# Editing a nanobody against an HTH cro/C1-type domain-containing protein

Target, an HTH cro/C1-type domain-containing protein: MKNKLEELRKEKGLSQDQFGRLMKVSRQTIISLEKGKYNPSLELAFRIAEFFNLRIEDIFMYKGDGDE

Starting nanobody, numbered sequentially along the chain: QLQLQESGPGLVKPSETLSLTCTVSGGPINFSDNHWGWIRQPPGKGLEWIGDITHGGRPVYNPSLENRVTISVDTSKNQFSLKLSSVTAADTAVYYCARENKLLSGMHRETVRGQGTLVTVSS

This is the structural model for those sequences.
Amino acid sequence: MKNKLEELRKEKGLSQDQFGRLMKVSRQTIISLEKGKYNPSLELAFRIAEFFNLRIEDIFMYKGDGDE
Amino acid sequence: QLQLQESGPGLVKPSETLSLTCTVSGGPINFSDNHWGWIRQPPGKGLEWIGDITHGGRPVYNPSLENRVTISVDTSKNQFSLKLSSVTAADTAVYYCARENKLLSGMHRETVRGQGTLVTVSS
């Protein structure tokens, strides 16, 4: 899943470790999300969106490869 | 037009508390969708986010500073403030207050920032 997470984090001057602590996940989870290896849980996606004052879809660009 | 202006002492002694106020003009501070925050830039270094009041009214702080930082809002004066305790020379920086808000369409962020104020930590 494409996302703008790395750009938004760097804009605030936060390391992956610092951002992980803010989002209550490991540094490795942030790395994996930024690389698009995993999708965030719904709760995590909402926390990220709230932190940046954006909508989830402004950060994570889902392209319709449905899970059902 | 929304404008933000930092104020406070430009010189603070080591171990004391750095205290800054941001005065907001051109609009009310108490809109629920605004994030009001502080960033700083030490000499010759990049910007560092200090913290803000997030959607929902709780402050969120940079973990590297969280045990020393307090951000508060005074809606009656249309101001918000920063207190950073136990300062050292490493806290010398230009400090900016900022507002981050979505535009009416909800698709874009707008960032408004003050001009900045230099705070030097020195004996």

All structures and binding effects described here are computed predictions, not measurements.

1. The first mutant, G106S/R109L, edits CDR3 of the starting nanobody, whose placement on the target is too uncertain to assign contacts. It ranks lower than the start, which remains the running best. Its own pose is also unreliable, so contacts cannot explain the result.

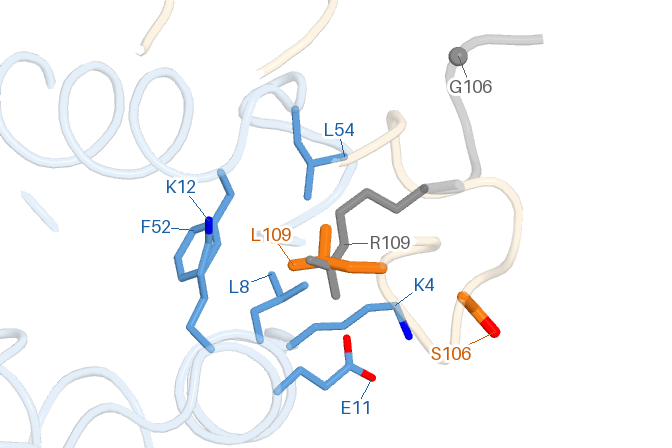
G106S/R109L overlaid near target Lys4, Leu8, Glu11, Lys12, Phe52 and Leu54, with old side chains gray, new ones orange and target residues blue. Throughout, dashed lines are the polar contacts of just the one model drawn; the text follows the consensus of the predictions, so the two can differ.

2. K102Y/M107W puts aromatic rings at two CDR3 positions whose partners are unknown. The mutant scores about level with the start and is not kept. The added bulk does not settle the pose.

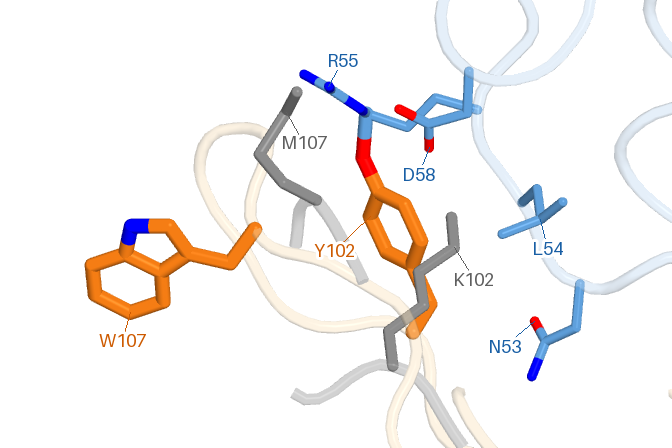
K102Y/M107W beside target Asn53, Leu54, Arg55 and Asp58.

3. H35N/R109L replaces His35 in CDR1 and Arg109 in CDR3, neither with assignable contacts. This pair is predicted to bind worse than the start. No dependable pose emerges to show why.

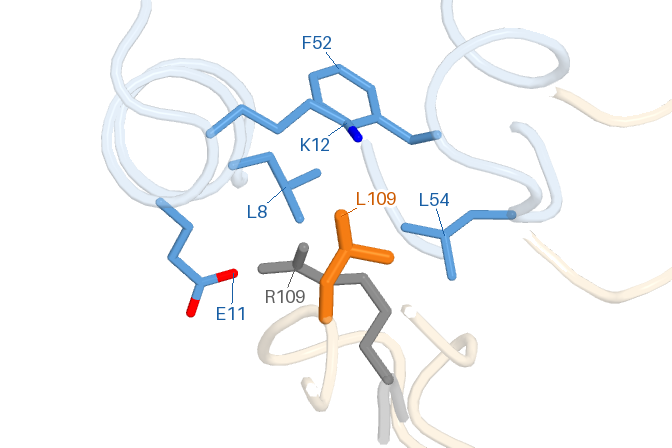
R109L overlaid near target Leu8, Glu11, Lys12, Phe52 and Leu54.

4. N101H/R109L combines the same leucine with an edit at binder Asn101, whose partners are also unknown. The mutant underperforms the start in silico, and its placement stays uncertain. R109L is common to all the losses so far, which makes it a suspect, although it has not been tested alone.

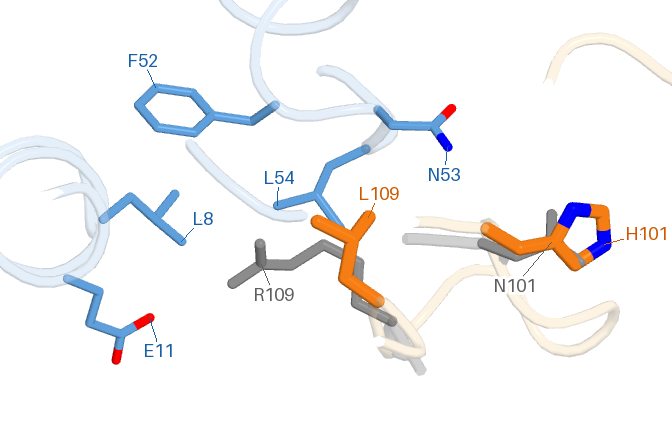
N101H/R109L with target Leu8, Glu11, Phe52, Asn53 and Leu54.

5. D33N turns CDR1 Asp33, which has no defined contacts, into a neutral amide of similar size. The mutant ranks higher and becomes the running best. A credible pose now appears, with a backbone hydrogen bond between binder Asn33 and target Asn53. Since aspartate has the same backbone, the benefit may come from removing a negative charge near target Glu50 or from a shift in the loop's preferred shape.

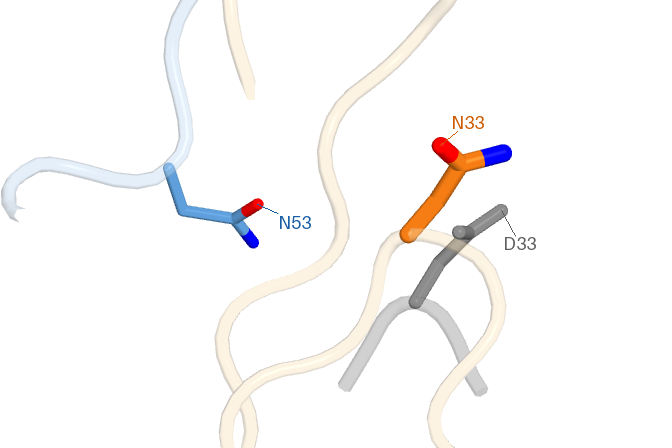
D33N next to target Asn53.

6. H35L/K102H alters binder His35, which hydrogen-bonds to the backbone of target Glu50 and rests against Phe51 and Asn53, and binder Lys102, which lies along target Asn53 and Leu54. The result scores far below the running best. The model can no longer place the nanobody reliably. Leucine cannot make histidine's side-chain hydrogen bond, a plausible cost, though K102H may contribute.

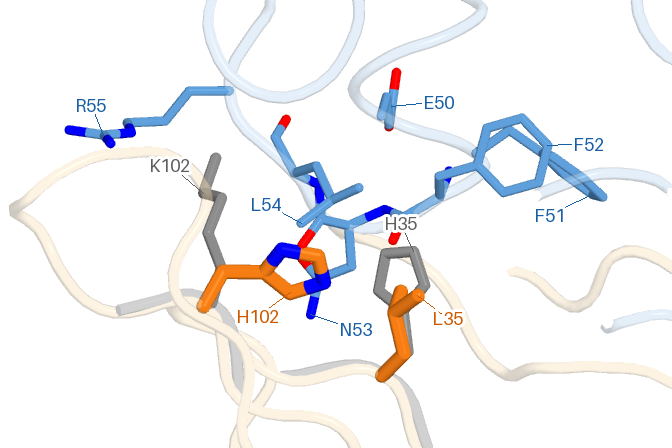
H35L/K102H superimposed on the earlier pose, with target residues Glu50 through Arg55.

7. Y61I/E100H changes CDR2 Tyr61, which grazes target Leu22, and CDR3 Glu100, which has a backbone hydrogen bond to target Asn53 and a salt bridge to Lys12. Predicted binding is weaker, and the pose becomes uncertain. Losing the acidic side chain may matter, but its effect cannot be separated from that of losing the tyrosine.

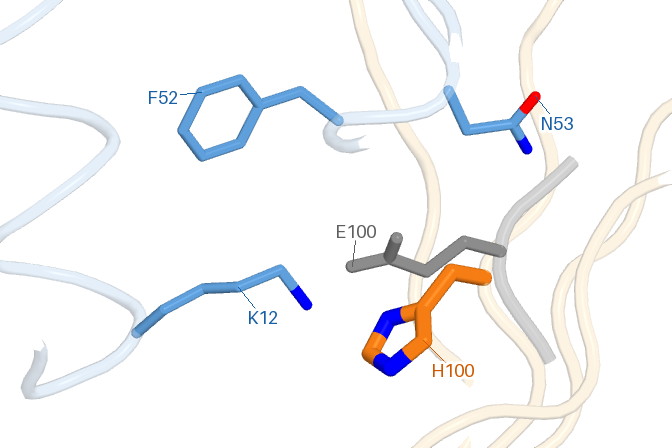
E100H among target Lys12, Phe52 and Asn53.

8. N101R places a long, positive side chain at CDR3 Asn101, which only brushes target Asn53. The mutant is predicted to bind more tightly, so N101R joins D33N in the running best. Arg101 makes the same marginal contact, leaving the gain unexplained by direct interactions. Longer-range attraction to acidic target residues is one possibility.

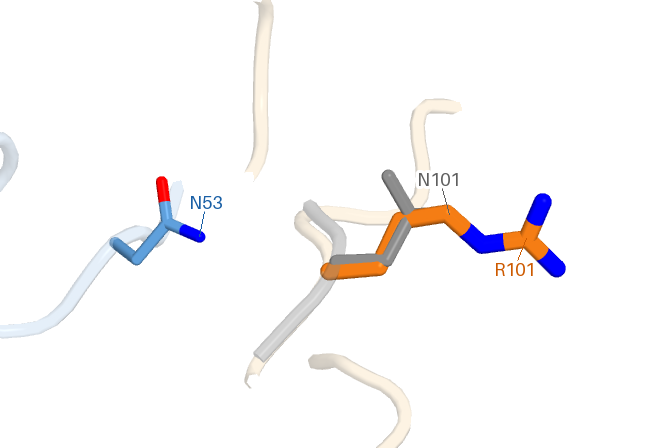
N101R alongside target Asn53.

9. T54L/K102R edits CDR2 Thr54, which has no consistent partner, and CDR3 Lys102, which sits against target Asn53 and Leu54. The mutant outperforms the running best in silico, and both edits are carried forward. Binder Leu54 now meets target Glu50, while Arg102 keeps the lysine's partners. Binder His35 gains packing against target Phe51, and binder Met107 against target Lys4. Target Lys12 trades its salt bridge with binder Glu100 for one with Asp52 and loses a backbone hydrogen bond to binder Trp49. Added packing and a resettled interface could explain the gain, but neither edit can claim it alone.

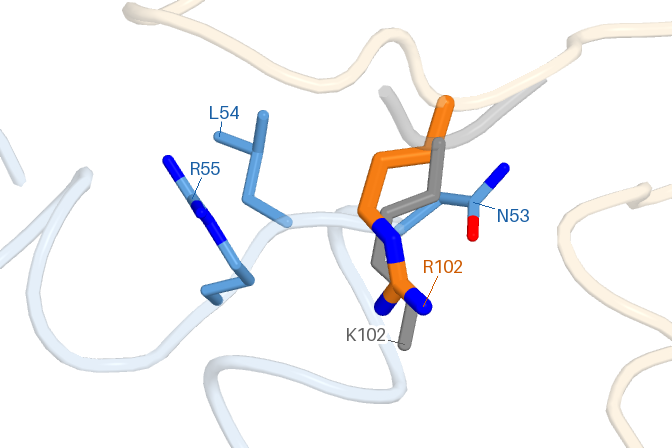
K102R with target Asn53, Leu54 and Arg55.

10. H35E/R101Q replaces binder His35, in contact with target Glu50, Phe51 and Asn53, and binder Arg101, at the edge of target Asn53. This mutant ranks far lower. Glu35 retains only the Asn53 contact and Gln101 remains peripheral, although binder Glu100 regains its salt bridge to target Lys12. Glutamate is probably a poor substitute for a hydrogen-bonding ring beside acidic Glu50, and both edits make the binder more negative.

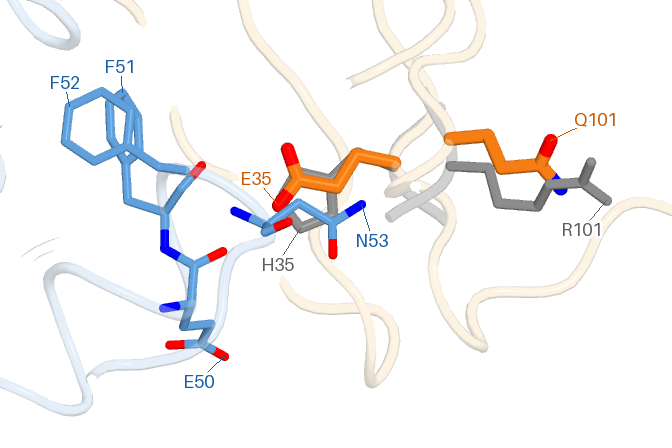
H35E/R101Q near target Glu50, Phe51, Phe52 and Asn53.

11. Y61V/R109L changes binder Tyr61, lightly touching target Leu22, and binder Arg109, which forms a salt bridge with target Glu11, hydrogen-bonds to the Phe52 backbone and leans on Asn53 and Leu54. The mutant is predicted to bind worse. Val61 still grazes Leu22, while Leu109 keeps the packing but neither polar interaction. Binder Leu104 and Met107 also lose contact with target Arg55 and Leu8, respectively. The missing arginine head group is a likely cause, consistent with every earlier R109L mutant.

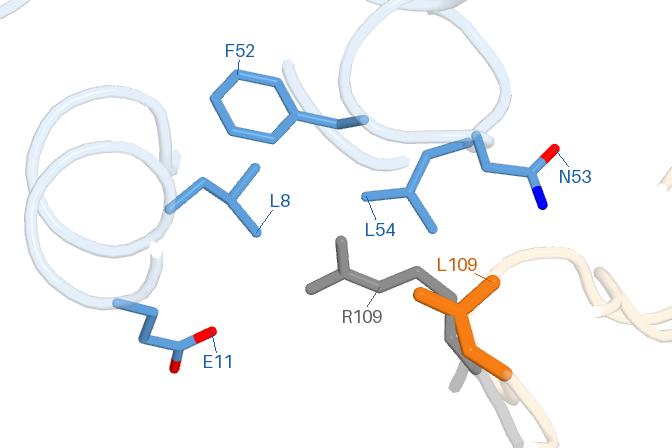
R109L facing target Leu8, Glu11, Phe52, Asn53 and Leu54.

12. Y61W/R101L alters two binder residues that only skim the target, at Leu22 and Asn53 respectively. It scores below the running best. Both faint contacts persist, but the backbone hydrogen bond from binder Leu104 to target Arg55 disappears. A shifted CDR3 or the reduced positive charge could be responsible.

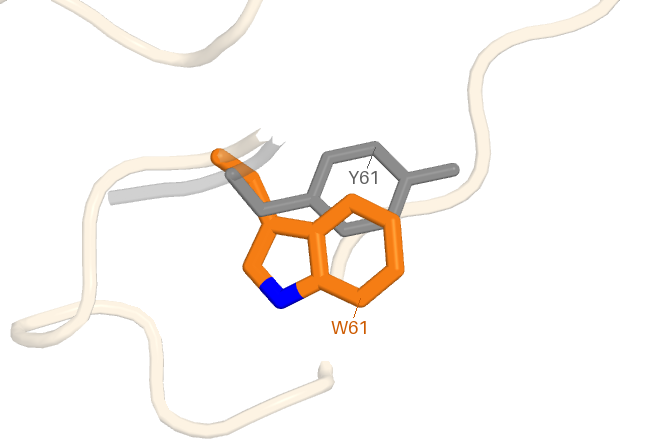
Y61W, with no target residue near enough to draw.

13. E100G/M107D replaces binder Glu100, whose backbone bonds to target Asn53, and binder Met107, which nestles against target Lys4 and Leu8. Predicted binding is far weaker, and no trustworthy pose remains. Glycine may loosen CDR3, while aspartate would bring a charge close to the target's nonpolar Leu8 and acidic Glu7 and Asp58.

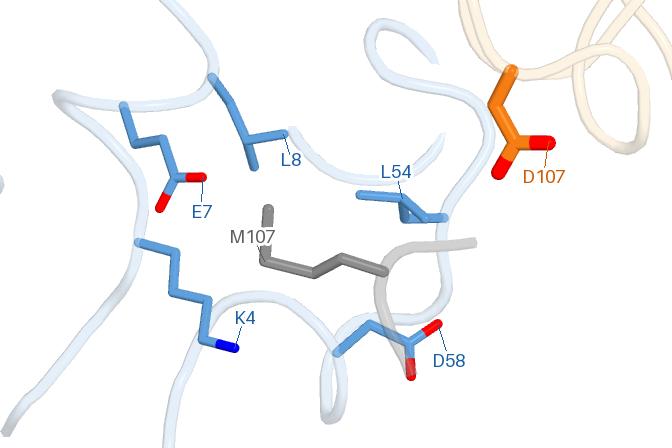
M107D superimposed on the earlier pose, with target Lys4, Glu7, Leu8, Leu54 and Asp58.

14. N34L/R102S edits CDR1 Asn34, which just reaches target Asn53, and CDR3 Arg102, which spans target Asn53 and Leu54. The mutant ranks lower. Leu34 has no stable partner, and Ser102 reaches only Asn53. Binder Leu104 and Met107 again let go of target Arg55 and Leu8. Serine may be too short to support this stretch of the interface, though N34L could share the blame.

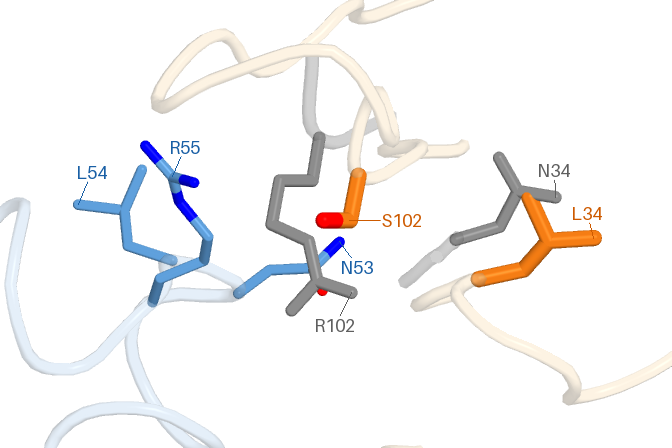
N34L/R102S beside target Asn53, Leu54 and Arg55.

15. L104Y/M107G changes binder Leu104, bonded through its backbone to target Arg55, and binder Met107, resting on target Lys4 and Leu8. The mutant is predicted to bind better and becomes the running best. Tyr104 makes no lasting target contact, whereas Gly107 forms a backbone hydrogen bond to target Asp58. Glycine may let the loop approach in a way that outweighs the lost contacts, but the tyrosine's share is unknown.

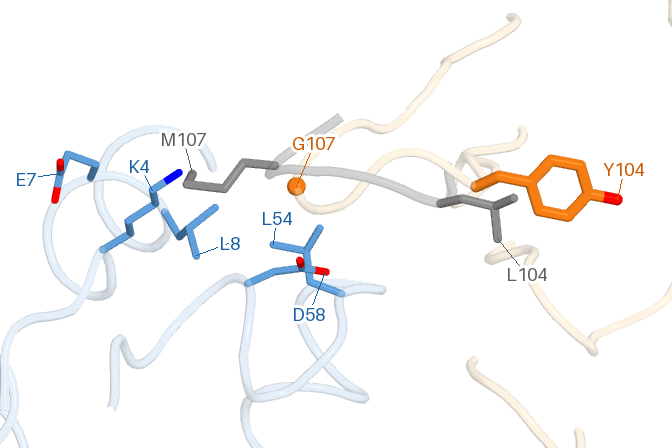
L104Y/M107G with target Lys4, Glu7, Leu8, Leu54 and Asp58.

16. E100G/H108S replaces binder Glu100, with its backbone bond to target Asn53, and binder His108, which has no regular partner. The mutant scores far below the running best. Gly100 keeps the bond and Ser108 brushes target Leu54, so contacts do not account for the drop. Both E100G mutants fare very poorly, suggesting that glycine here may destabilize the loop.

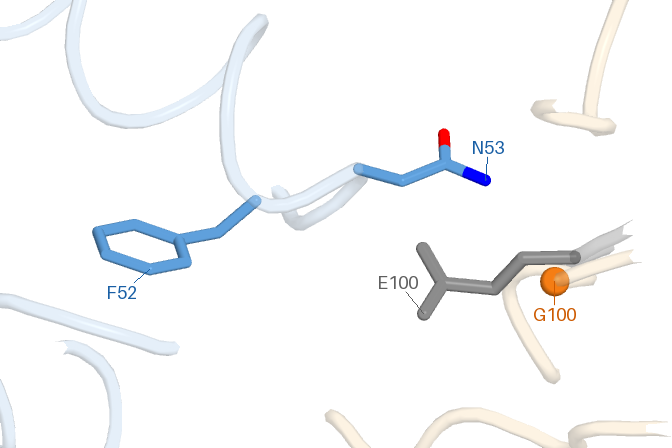
E100G next to target Phe52 and Asn53.

17. H35Y enlarges the ring of binder His35, which bonds to the backbone of target Glu50 and fits against Phe51 and Asn53. The mutant underperforms in silico. Tyr35 preserves the hydrogen bond and the Asn53 contact but presses against Glu50 instead of Phe51. The smaller histidine ring seems to fit this site better.

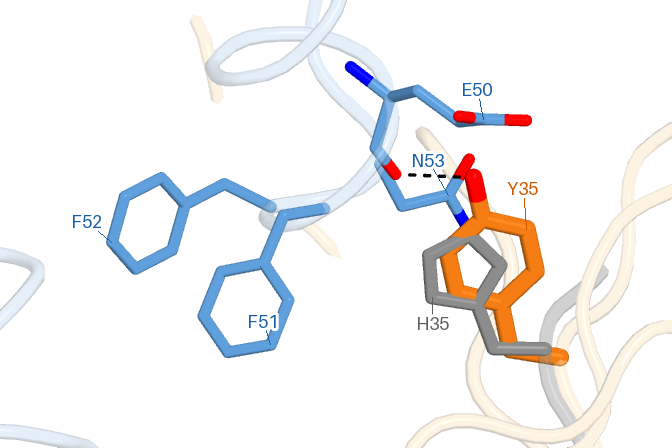
H35Y among target Glu50, Phe51, Phe52 and Asn53.

The overall best is mutant 15, carrying D33N/T54L/N101R/K102R/L104Y/M107G. It ranks far higher than the start, and its interface is predicted with moderate confidence.

Its sequence: QLQLQESGPGLVKPSETLSLTCTVSGGPINFSNNHWGWIRQPPGKGLEWIGDILHGGRPVYNPSLENRVTISVDTSKNQFSLKLSSVTAADTAVYYCARERRLYSGGHRETVRGQGTLVTVSS

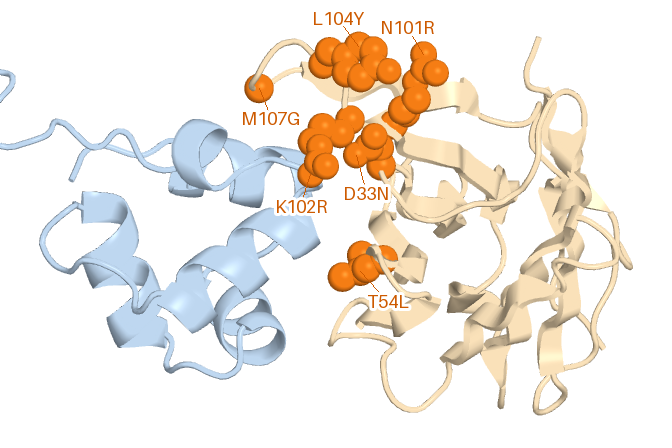
The whole final complex, with the target pale blue, the binder pale orange and side chains that differ from the start as orange spheres.

The predictions favor a binder that surrounds the target's Glu50 to Leu54 segment. Binder His35 supplies a compact hydrogen-bonding ring, Arg102 a long side chain for packing, and Arg109 both a salt bridge to target Glu11 and a bond to the Phe52 backbone. The backbones of binder Asn33 and Glu100 hold target Asn53. Around this core, binder Trp49, Val60 and Pro63 cover a nonpolar target patch of Leu14, Leu22 and Phe51, while binder Asp52 and Arg58 pair with target Lys12 and Glu50, although no edit tests these binder positions.

Single edits support neutral asparagine at binder position 33 and arginine at 101. Binder Leu54 with Arg102, and Tyr104 with Gly107, are favored as pairs. The predictions argue against replacing His35 and, on the evidence of combined edits, against removing Arg109 or Glu100, shortening residue 102, or placing acidic side chains at 35 or 107.